A leucine on one of the target's strands lay at the heart of the site studied here, with a phenylalanine further along the strand and loops on either side. The target was a putative restriction endonuclease domain-containing protein from Cyanobacteriota, possibly a single domain of it, and the binder was a 112-residue nanobody. Every structure, and the effect of every change, was computed rather than measured.

Target sequence: MIIEILSPKTAATDRGLKKQLYQDVFRTPDYFWFDPNSLEFKGFHLVDGEYEELPPNQQGWLWSKQLGLYLGIYESKLRFFSAEGQLIPIPQEVAEQEQQQRVQAEQQLTEMESLLSQYRERFGELPE

Starting nanobody: EVQLVESGGGLVQAGGSLRLSCVASGIDVRFSNLAWYRQPPGNERDWVATIVGGDINYADSVKGRFTVSRDNAKNTLYLQMNSLEPEDTATYYCWDNYNNIWGQGTLVTVSS

This is the structural model for those sequences.
């Protein structure tokens, strides 16, 4: 599977000659291109030696049979979605989610420590 | 069948404003990848702006002067053009990326 990122210098080649090379020489099953400025997005699947353009679903997403994932535009970027329609997080997003979970756990611990301190002030040491 | 029809072009003096409309049929503008392009006289089509979902991207040459919006009830895409310059003179086209359909275009002429 190939995803070409278009630029003013390469766009004509990516749409023309490169597409033909991937179809005829490399036999790449799935070929996509994406322009990060204009958000132009196209995909092709190889059928009997010729690329056929992939139709979008209702969300504008294109199915990659090779990956078993959707490709679509989210927040002006090309992203992957599961077959169930869930955005696949990038590693930075996974790390941010883990950090938020750690912060929440620390806040809960602080609250519990405060409650225990209030208990000690009213009732003395905790029962054994 | 998908069709796009532009309107609202005309003659305007530099510093003026125009609003272009692109009425769509056969698609739902809420779920489409729609763009404005322009073709200056004697030149190639240049990308102006794109709207897809909740995302809007503008070409650097129009940022801060042009605004894209949608009217979902009328299934219409708008281009609000402010602070127009003679360099903005072009035929403006609406394009549906997913279906590769162009409108007929509407001419905007900006005089000095």
């Amino acid at each position: 599977m190939i995803i070409e990122i278009l630029s003013p210098k390469t766009a004509a080649t990516d749409r023309g000659l490169k597409k033909q090379l991937y179809q005829d020489v490399f036999r790449t099953p799935d070929y996509f291109w994406f322009d990060p400025n204009s958000l132009e997005f196209k995909g092709f699947h190889l059928v009997d030696g010729e690329y056929e353009e992939l139709p979008p679903n209702q969300q504008g997403w294109l199915w990659s049979k090779q990956l078993g994932l959707y490709l679509g535009i989210y927040e002006s970027k090309l992203r992957f979605f599961s077959a169930e329609g869930q955005l696949i997080p990038i590693p930075q997003e996974v790390a941010e989610q883990e950090q938020q979970q750690r912060v929440q756990a620390e806040q809960q611990l602080t609250e519990m420590e405060s409650l225990l301190s209030q208990y000690r002030e009213r009732f003395g040491e905790l029962p054994e | 069948e998908v069709q796009l029809v532009e309107s609202g072009g005309g003659l305007v003096q530099a510093g003026g404003s125009l609003r272009l409309s692109c009425v769509a049929s056969g698609i739902d503008v809420r779920f489409s990848n729609l763009a404005w392009y322009r073709q200056p006289p004697g030149n190639e089509r240049d990308w102006v702006a794109t709207i897809v979902g909740g995302d809007i991207n503008y070409a650097d040459s129009v940022k801060g002067r042009f605004t894209v919006s949608r009217d979902n009830a009328k299934n219409t895409l708008y281009l609000q053009m402010n602070s127009l310059e003679p360099e903005d003179t072009a035929t403006y086209y609406c394009w549906d990326n997913y279906n590769n359909i162009w409108g007929q275009g509407t001419l905007v002429t900006v005089s000095s």

Numbering runs sequentially along each chain, without an antibody scheme. Initially, binder Asn33 in CDR1, Thr50 and Asn57 in CDR2, and Asn97 in CDR3 hydrogen-bonded to the target backbone between Asn37 and Lys42. Framework Trp47 rested against target Asn37 and Ser38, and CDR3 Trp95 against Glu40. Each round altered the template, meaning the best design so far, and was compared with it.

## Round 1: Position 97

Asn97Arg in CDR3 gave a large predicted loss. The asparagine had hydrogen-bonded to the backbone of target Phe41 and, through its own backbone, to Lys42. With arginine, no reliable pose emerged, suggesting that a long, charged side chain could not replace this close polar fit.

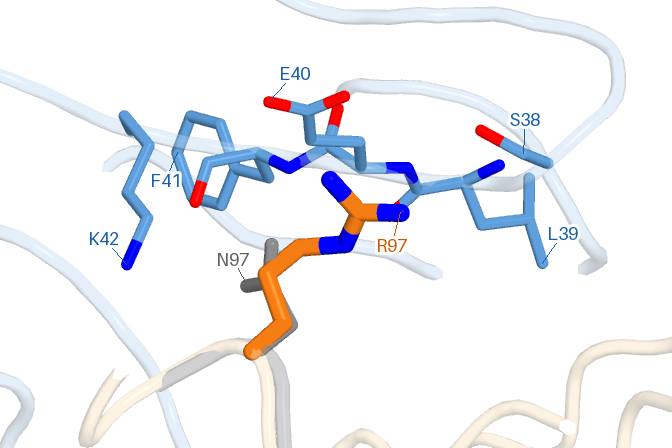
Asn97Arg laid onto the template's pose near target Ser38 to Lys42, with the old side chain gray, the new one orange and target residues blue. These views use one predicted model apiece and draw its polar contacts as dashes; some don't hold up in repeat predictions, and the text doesn't count them.

## Round 2: Position 98

Tyr98Asn in CDR3 was predicted to improve binding and became the template. Tyrosine had lain against target Pro56 and Gly60 and hydrogen-bonded to the Gly60 backbone. Asparagine kept only the Pro56 contact, so the contacts did not explain the gain.

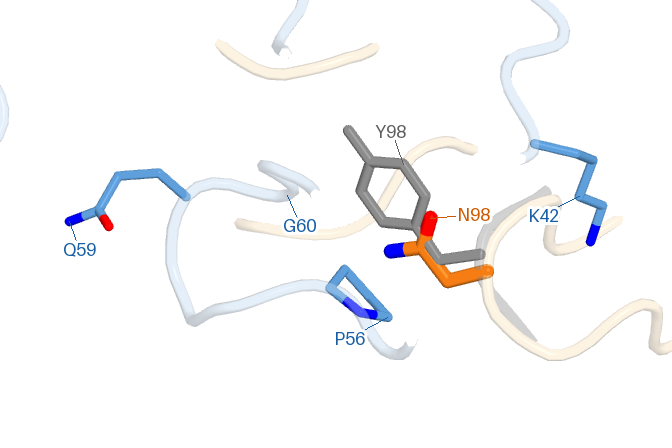
Tyr98Asn beside target Lys42, Pro56, Gln59 and Gly60.

## Round 3: Position 98

Asn98Val was predicted to be very harmful. Where asparagine had touched target Pro56, valine left the complex without a dependable pose. Branching close to the backbone may have suited this loop poorly.

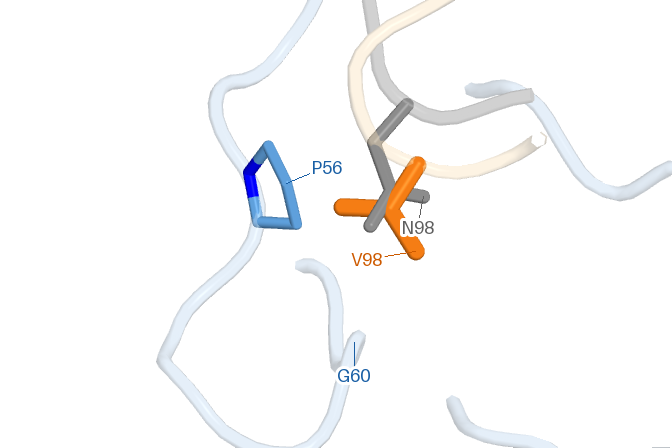
Asn98Val with target Pro56 and Gly60.

## Round 4: Positions 57 and 97

Asn57Asp + Asn97Tyr produced a large predicted loss. In CDR2, Asn57 had hydrogen-bonded to target Ser76 and the Asn37 backbone while resting on Leu39. Aspartate lacks its side-chain hydrogen-bond donor, and tyrosine replaced the amide that met target Phe41. The variant could not be placed confidently, and either change might have been responsible.

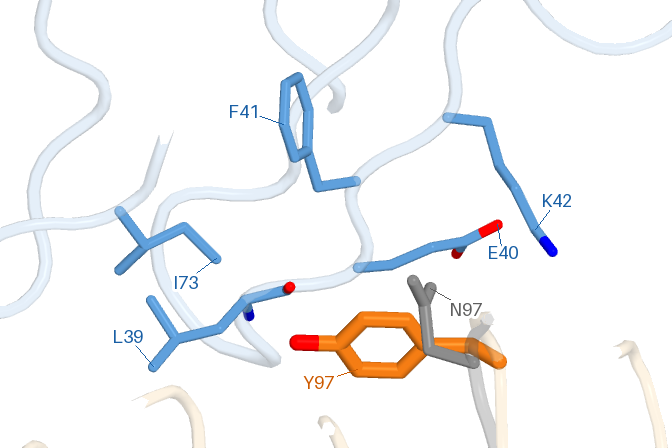
Asn97Tyr on the template's pose, near target Leu39 to Lys42 and Ile73.

## Round 5: Positions 31 and 98

Phe31Tyr + Asn98Phe was predicted to be helpful, and both changes were carried forward. In CDR1, Tyr31 settled against target Gln58, which phenylalanine had only grazed. Phe98 extended the Pro56 contact to target Phe41, Gly60 and Leu62. An aromatic ring plausibly suited this largely nonpolar patch, although the pairing left each change's share unknown.

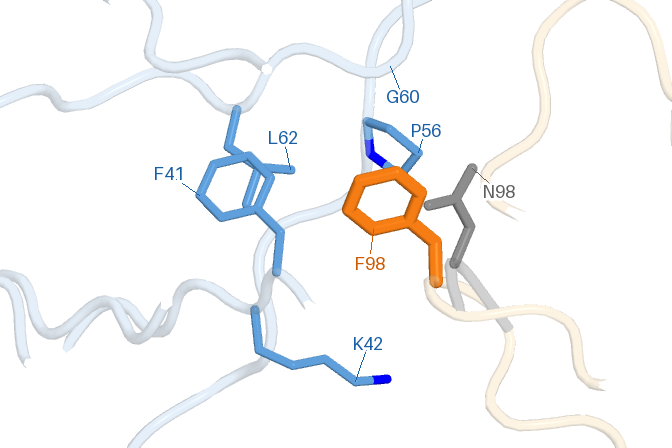
Asn98Phe among target Phe41, Lys42, Pro56, Gly60 and Leu62.

## Round 6: Positions 31 and 97

Tyr31Ile + Asn97Tyr was predicted to impair binding severely. The changes removed the ring on target Gln58 and the amide bonded to the Phe41 backbone, and no trustworthy pose remained. Asn97Tyr was shared with round 4, making it a suspect, though it was never tested alone.

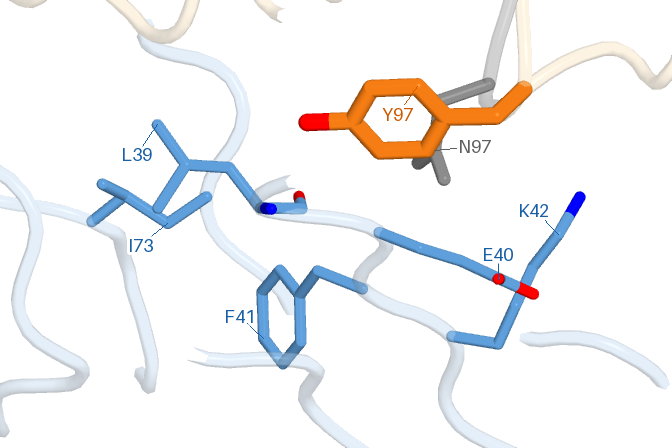
Asn97Tyr superimposed on the template's pose, beside target Leu39 to Lys42 and Ile73.

## Round 7: Positions 52 and 55

Val52Thr + Asp55Gly in CDR2 brought a predicted gain and formed the next template. Valine had contacted target Ile73, whereas threonine lay against Leu39. Asp55 had pressed against target Glu75 and Ser76 and hydrogen-bonded to their backbone, while glycine only brushed Leu39 and Ser76. Binder Gly54 now made backbone-to-backbone hydrogen bonds with Glu75 and Ser76. Glycine's flexibility may have allowed this pairing, but neither change was isolated.

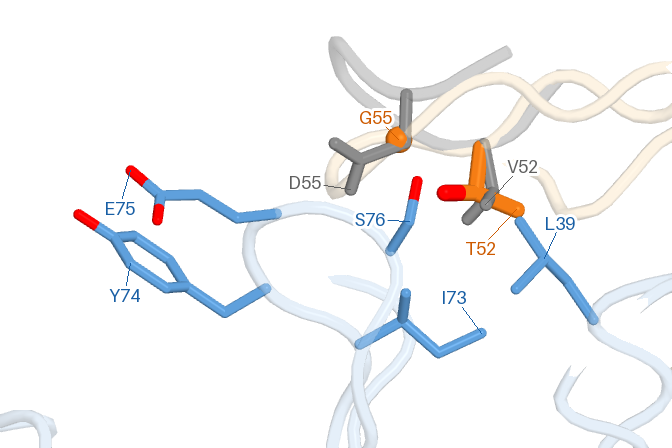
Asp55Gly + Val52Thr near target Leu39 and Ile73 to Ser76.

## Round 8: Position 100

Asn100Thr in CDR3 was predicted to be harmless but no better, and was not kept. Asparagine had scarcely reached target Lys42. Threonine hydrogen-bonded to it, as did the backbone of binder Phe98. Such bonds may add little where water competes for the same groups.

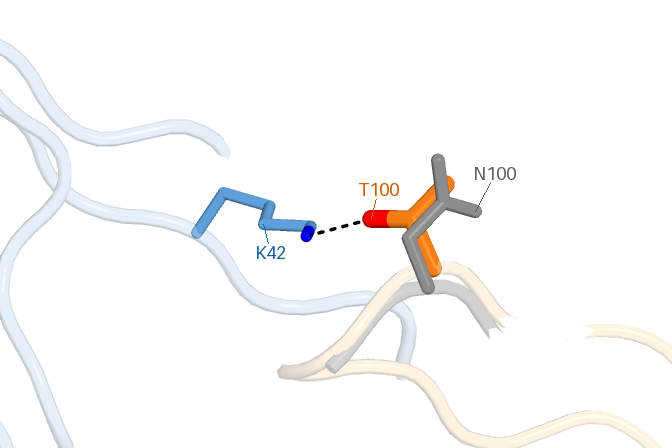
Asn100Thr next to target Lys42.

## Round 9: Position 98

Phe98Trp left predicted binding essentially unchanged, and phenylalanine stayed. Tryptophan covered the same target residues, Phe41, Pro56, Gly60 and Leu62, and added a hydrogen bond from its backbone to Lys42. The patch apparently accepted a larger ring without rewarding it.

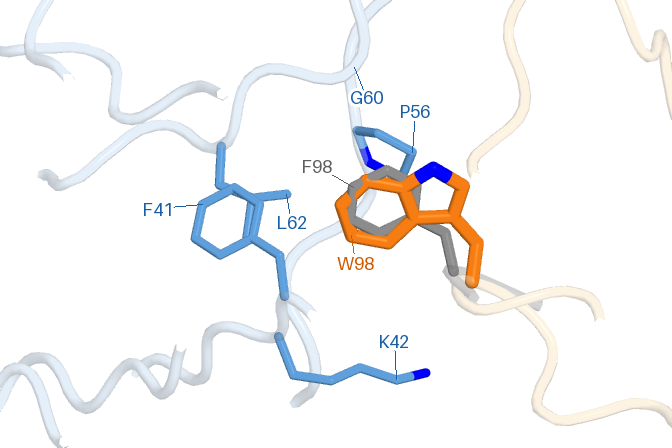
Phe98Trp against target Phe41, Lys42, Pro56, Gly60 and Leu62.

## Round 10: Position 98

Phe98Thr resulted in a predicted loss. Threonine retained target Pro56 and bonded to Lys42 through its own backbone, but no longer reached Phe41, Gly60 or Leu62. The hydrogen bond seemingly could not compensate for the uncovered nonpolar surface.

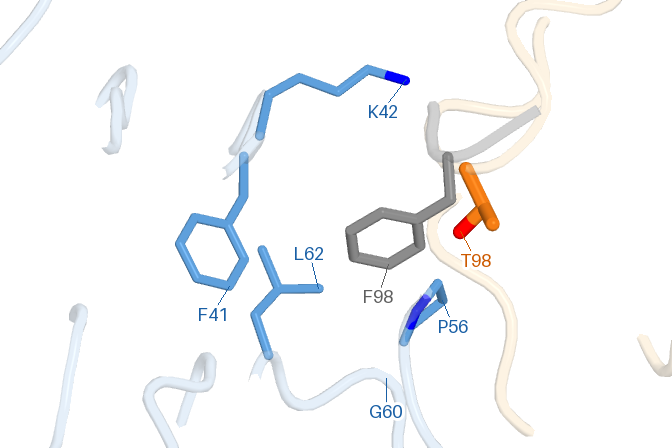
Phe98Thr with target Phe41, Lys42, Pro56, Gly60 and Leu62.

## Round 11: Position 98

For Phe98Val, the predicted loss was large. The ring spanning target Phe41, Pro56, Gly60 and Leu62 was gone and, as in round 3, valine yielded no secure pose. Hydrophobicity alone thus seemed insufficient, though the contacts did not explain why valine fared worse than the similarly shaped threonine.

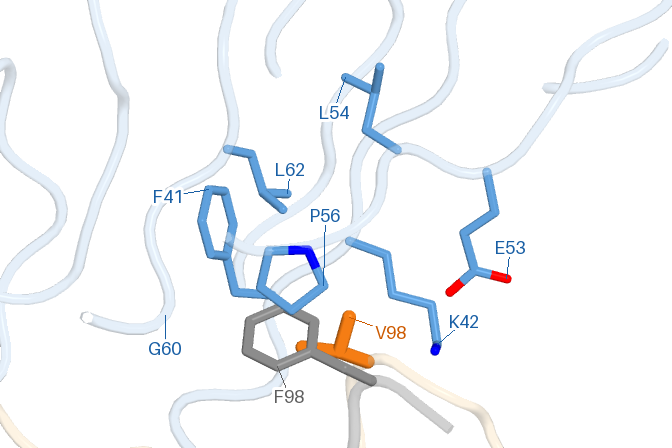
Phe98Val near target Phe41, Pro56, Gly60 and Leu62.

## Round 12: Positions 31 and 97

Tyr31Ile + Asn97Tyr, applied to the newer template, was again predicted to be very harmful. Tyr31 had by now been contacting target Gln59 as well as Gln58, and Asn97 still held Phe41 and Lys42. The variant's placement was uncertain, so the revised CDR2 had not rescued this pair.

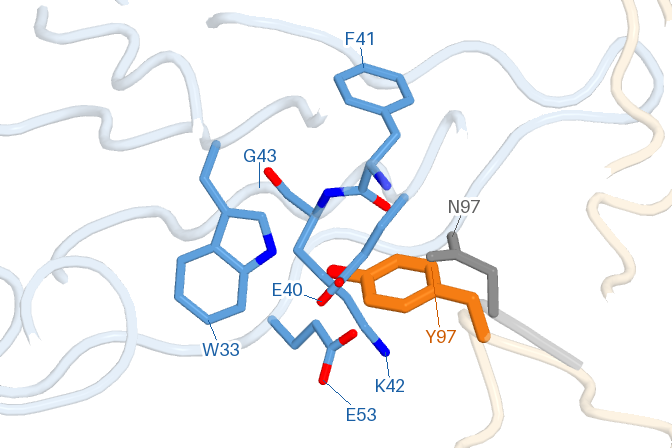
Asn97Tyr overlaid on the template's pose, near target Trp33, Glu40 to Gly43 and Glu53.

## Round 13: Positions 31 and 54

Tyr31Thr + Gly54Asn was predicted to impair binding. Thr31 kept the contacts with target Gln58 and Gln59 and added a hydrogen bond to the Gln58 backbone. Asn54 preserved the backbone pairing with target Glu75 and Ser76 and touched Tyr74, while the backbone of binder Ile56 also bonded to Ser76. These added contacts offered no explanation for the loss.

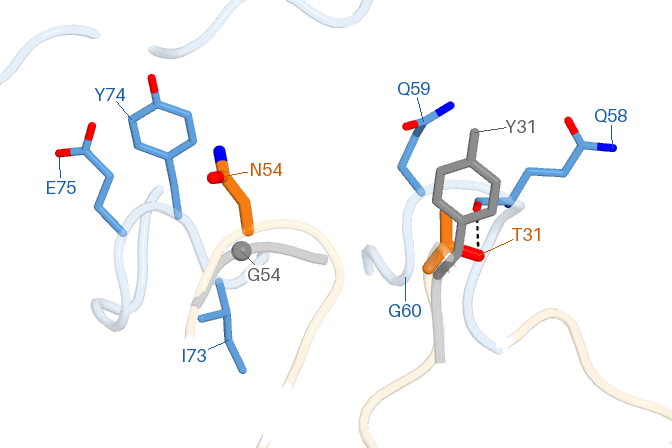
Gly54Asn + Tyr31Thr with target Gln58 to Gly60 and Ile73 to Glu75.

## Round 14: Positions 33 and 52

Asn33Ser + Thr52Val led to a large predicted loss. Serine, perhaps too short, lost the hydrogen bond to the target Leu39 backbone and found no lasting contact. Valine touched Leu39 and regained Ile73, but binder Gly54 lost its pairing with Glu75 and Ser76, and binder Phe98 left target Phe41. Either change could have caused this wider loosening.

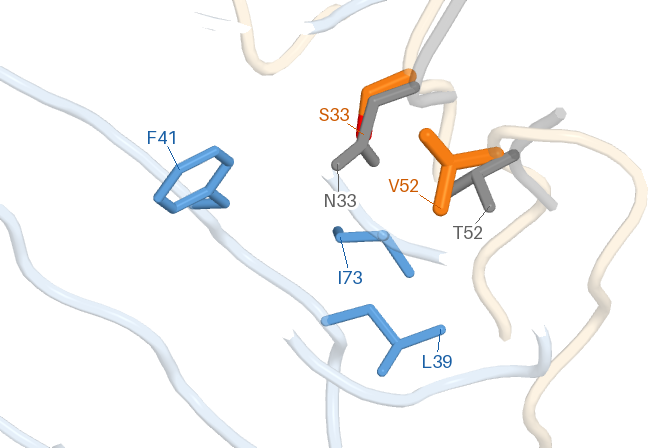
Thr52Val + Asn33Ser near target Leu39, Phe41 and Ile73.

## Round 15: Positions 33 and 98

Asn33Ile + Phe98Lys was predicted to be strongly harmful. Isoleucine had no side-chain group to bond with the target Leu39 backbone, and lysine put a charge where a ring had covered the Phe41 patch. No convincing pose was found, and the two effects could not be separated.

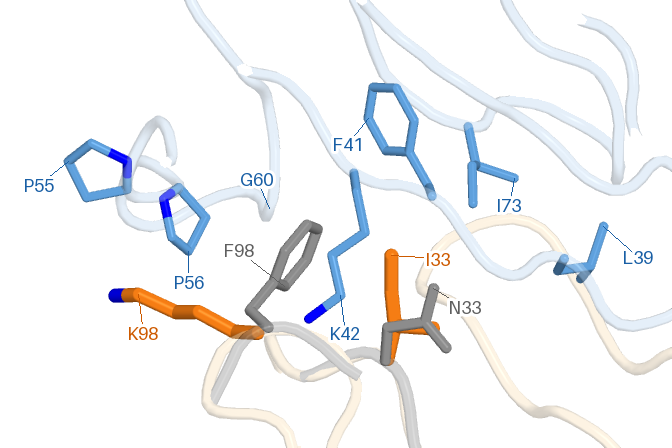
Phe98Lys + Asn33Ile placed on the template's pose, near target Leu39, Phe41, Pro56, Gly60 and Ile73.

## Round 16: Positions 55 and 98

Gly55Asp + Phe98Tyr restored two starting residues at a large predicted cost. Asp55 reclaimed target Glu75 and Ser76, binder Gly54 lost its bonds to them, and binder Thr52 gained contact with Ile73. Tyr98 lay on target Pro56 and Gly60 and bonded to the Gly60 backbone, but missed Phe41 and Leu62. Its hydroxyl may have held the ring away from those residues, although Asp55 could equally have caused the loss.

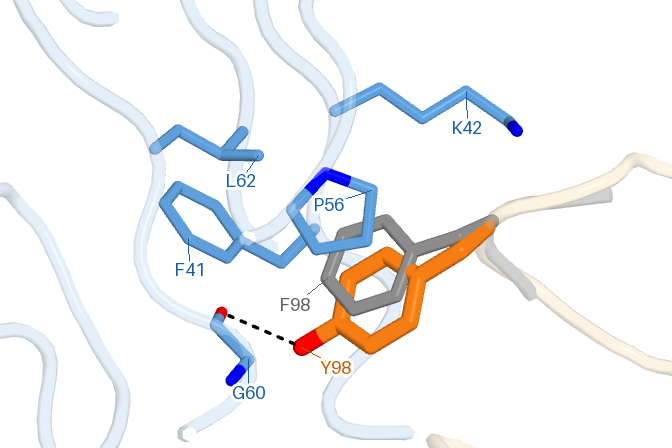
Phe98Tyr beside target Phe41, Lys42, Pro56, Gly60 and Leu62.

## Round 17: Positions 98 and 100

With Phe98Asp + Asn100Tyr came a large predicted loss. The nanobody adopted a different pose, in which Asp98 left the Phe41 patch for hydrogen bonds to target Trp63 and, through its own backbone, Lys65. Tyr100 lay on target His45 and Leu54, whereas asparagine had skimmed Lys42. A carboxylate probably suited the nonpolar patch poorly, but the tyrosine may also have driven the shift.

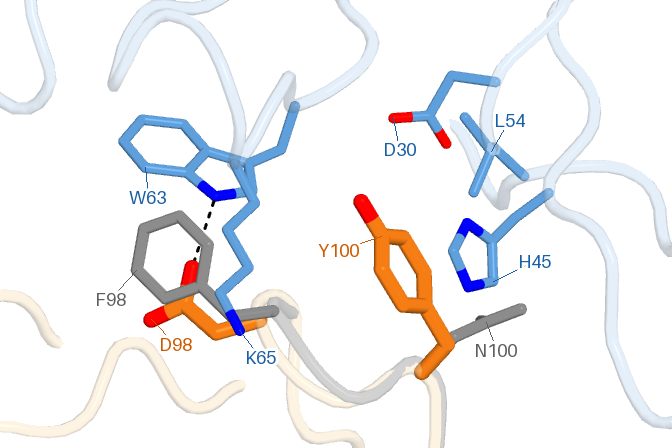
Phe98Asp + Asn100Tyr with the old binder laid onto the new pose, near target Asp30, His45, Leu54, Trp63 and Lys65.

## The final design

The best design was the template from round 7, carrying Phe31Tyr + Val52Thr + Asp55Gly + Tyr98Phe. It represented a large predicted gain over the start, with a moderately confident modelled interface.

Final nanobody: EVQLVESGGGLVQAGGSLRLSCVASGIDVRYSNLAWYRQPPGNERDWVATITGGGINYADSVKGRFTVSRDNAKNTLYLQMNSLEPEDTATYYCWDNFNNIWGQGTLVTVSS

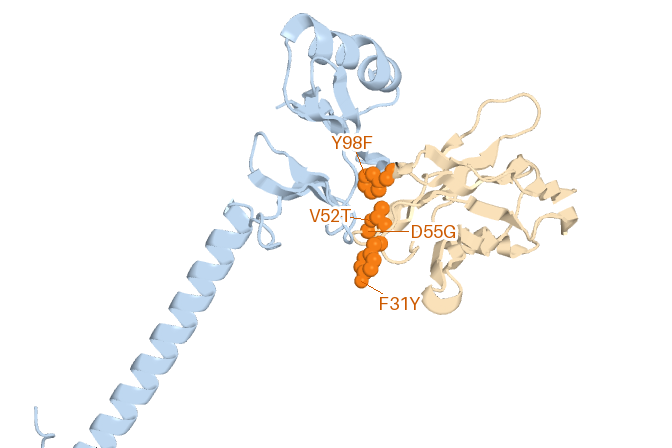
The final complex, with the target pale blue, the binder pale orange and side chains that differ from the start as orange spheres.

The predictions favored a binder that meets the target backbone from Pro36 to Lys42 with compact polar side chains: Asn33, Thr50, Asn57 and Asn97. Every variant replacing one of these asparagines fared far worse, though only Asn97Arg was tested alone. Binder Trp47 and Trp95 supplied packing but, like Thr50, were never varied.

Over target Phe41, Pro56, Gly60 and Leu62, the predictions favored phenylalanine or tryptophan at binder position 98. They disfavored valine, threonine and tyrosine there, as well as charged residues, which were tried only in pairs. In CDR2 they favored Thr52 with Gly54 and Gly55, pairing backbone to backbone with target Glu75 and Ser76, over a return to Val52 or Asp55. Binder Tyr31 against target Gln58 and Gln59 was also preferred, again on paired evidence, while extra hydrogen bonds to Lys42 brought no predicted benefit.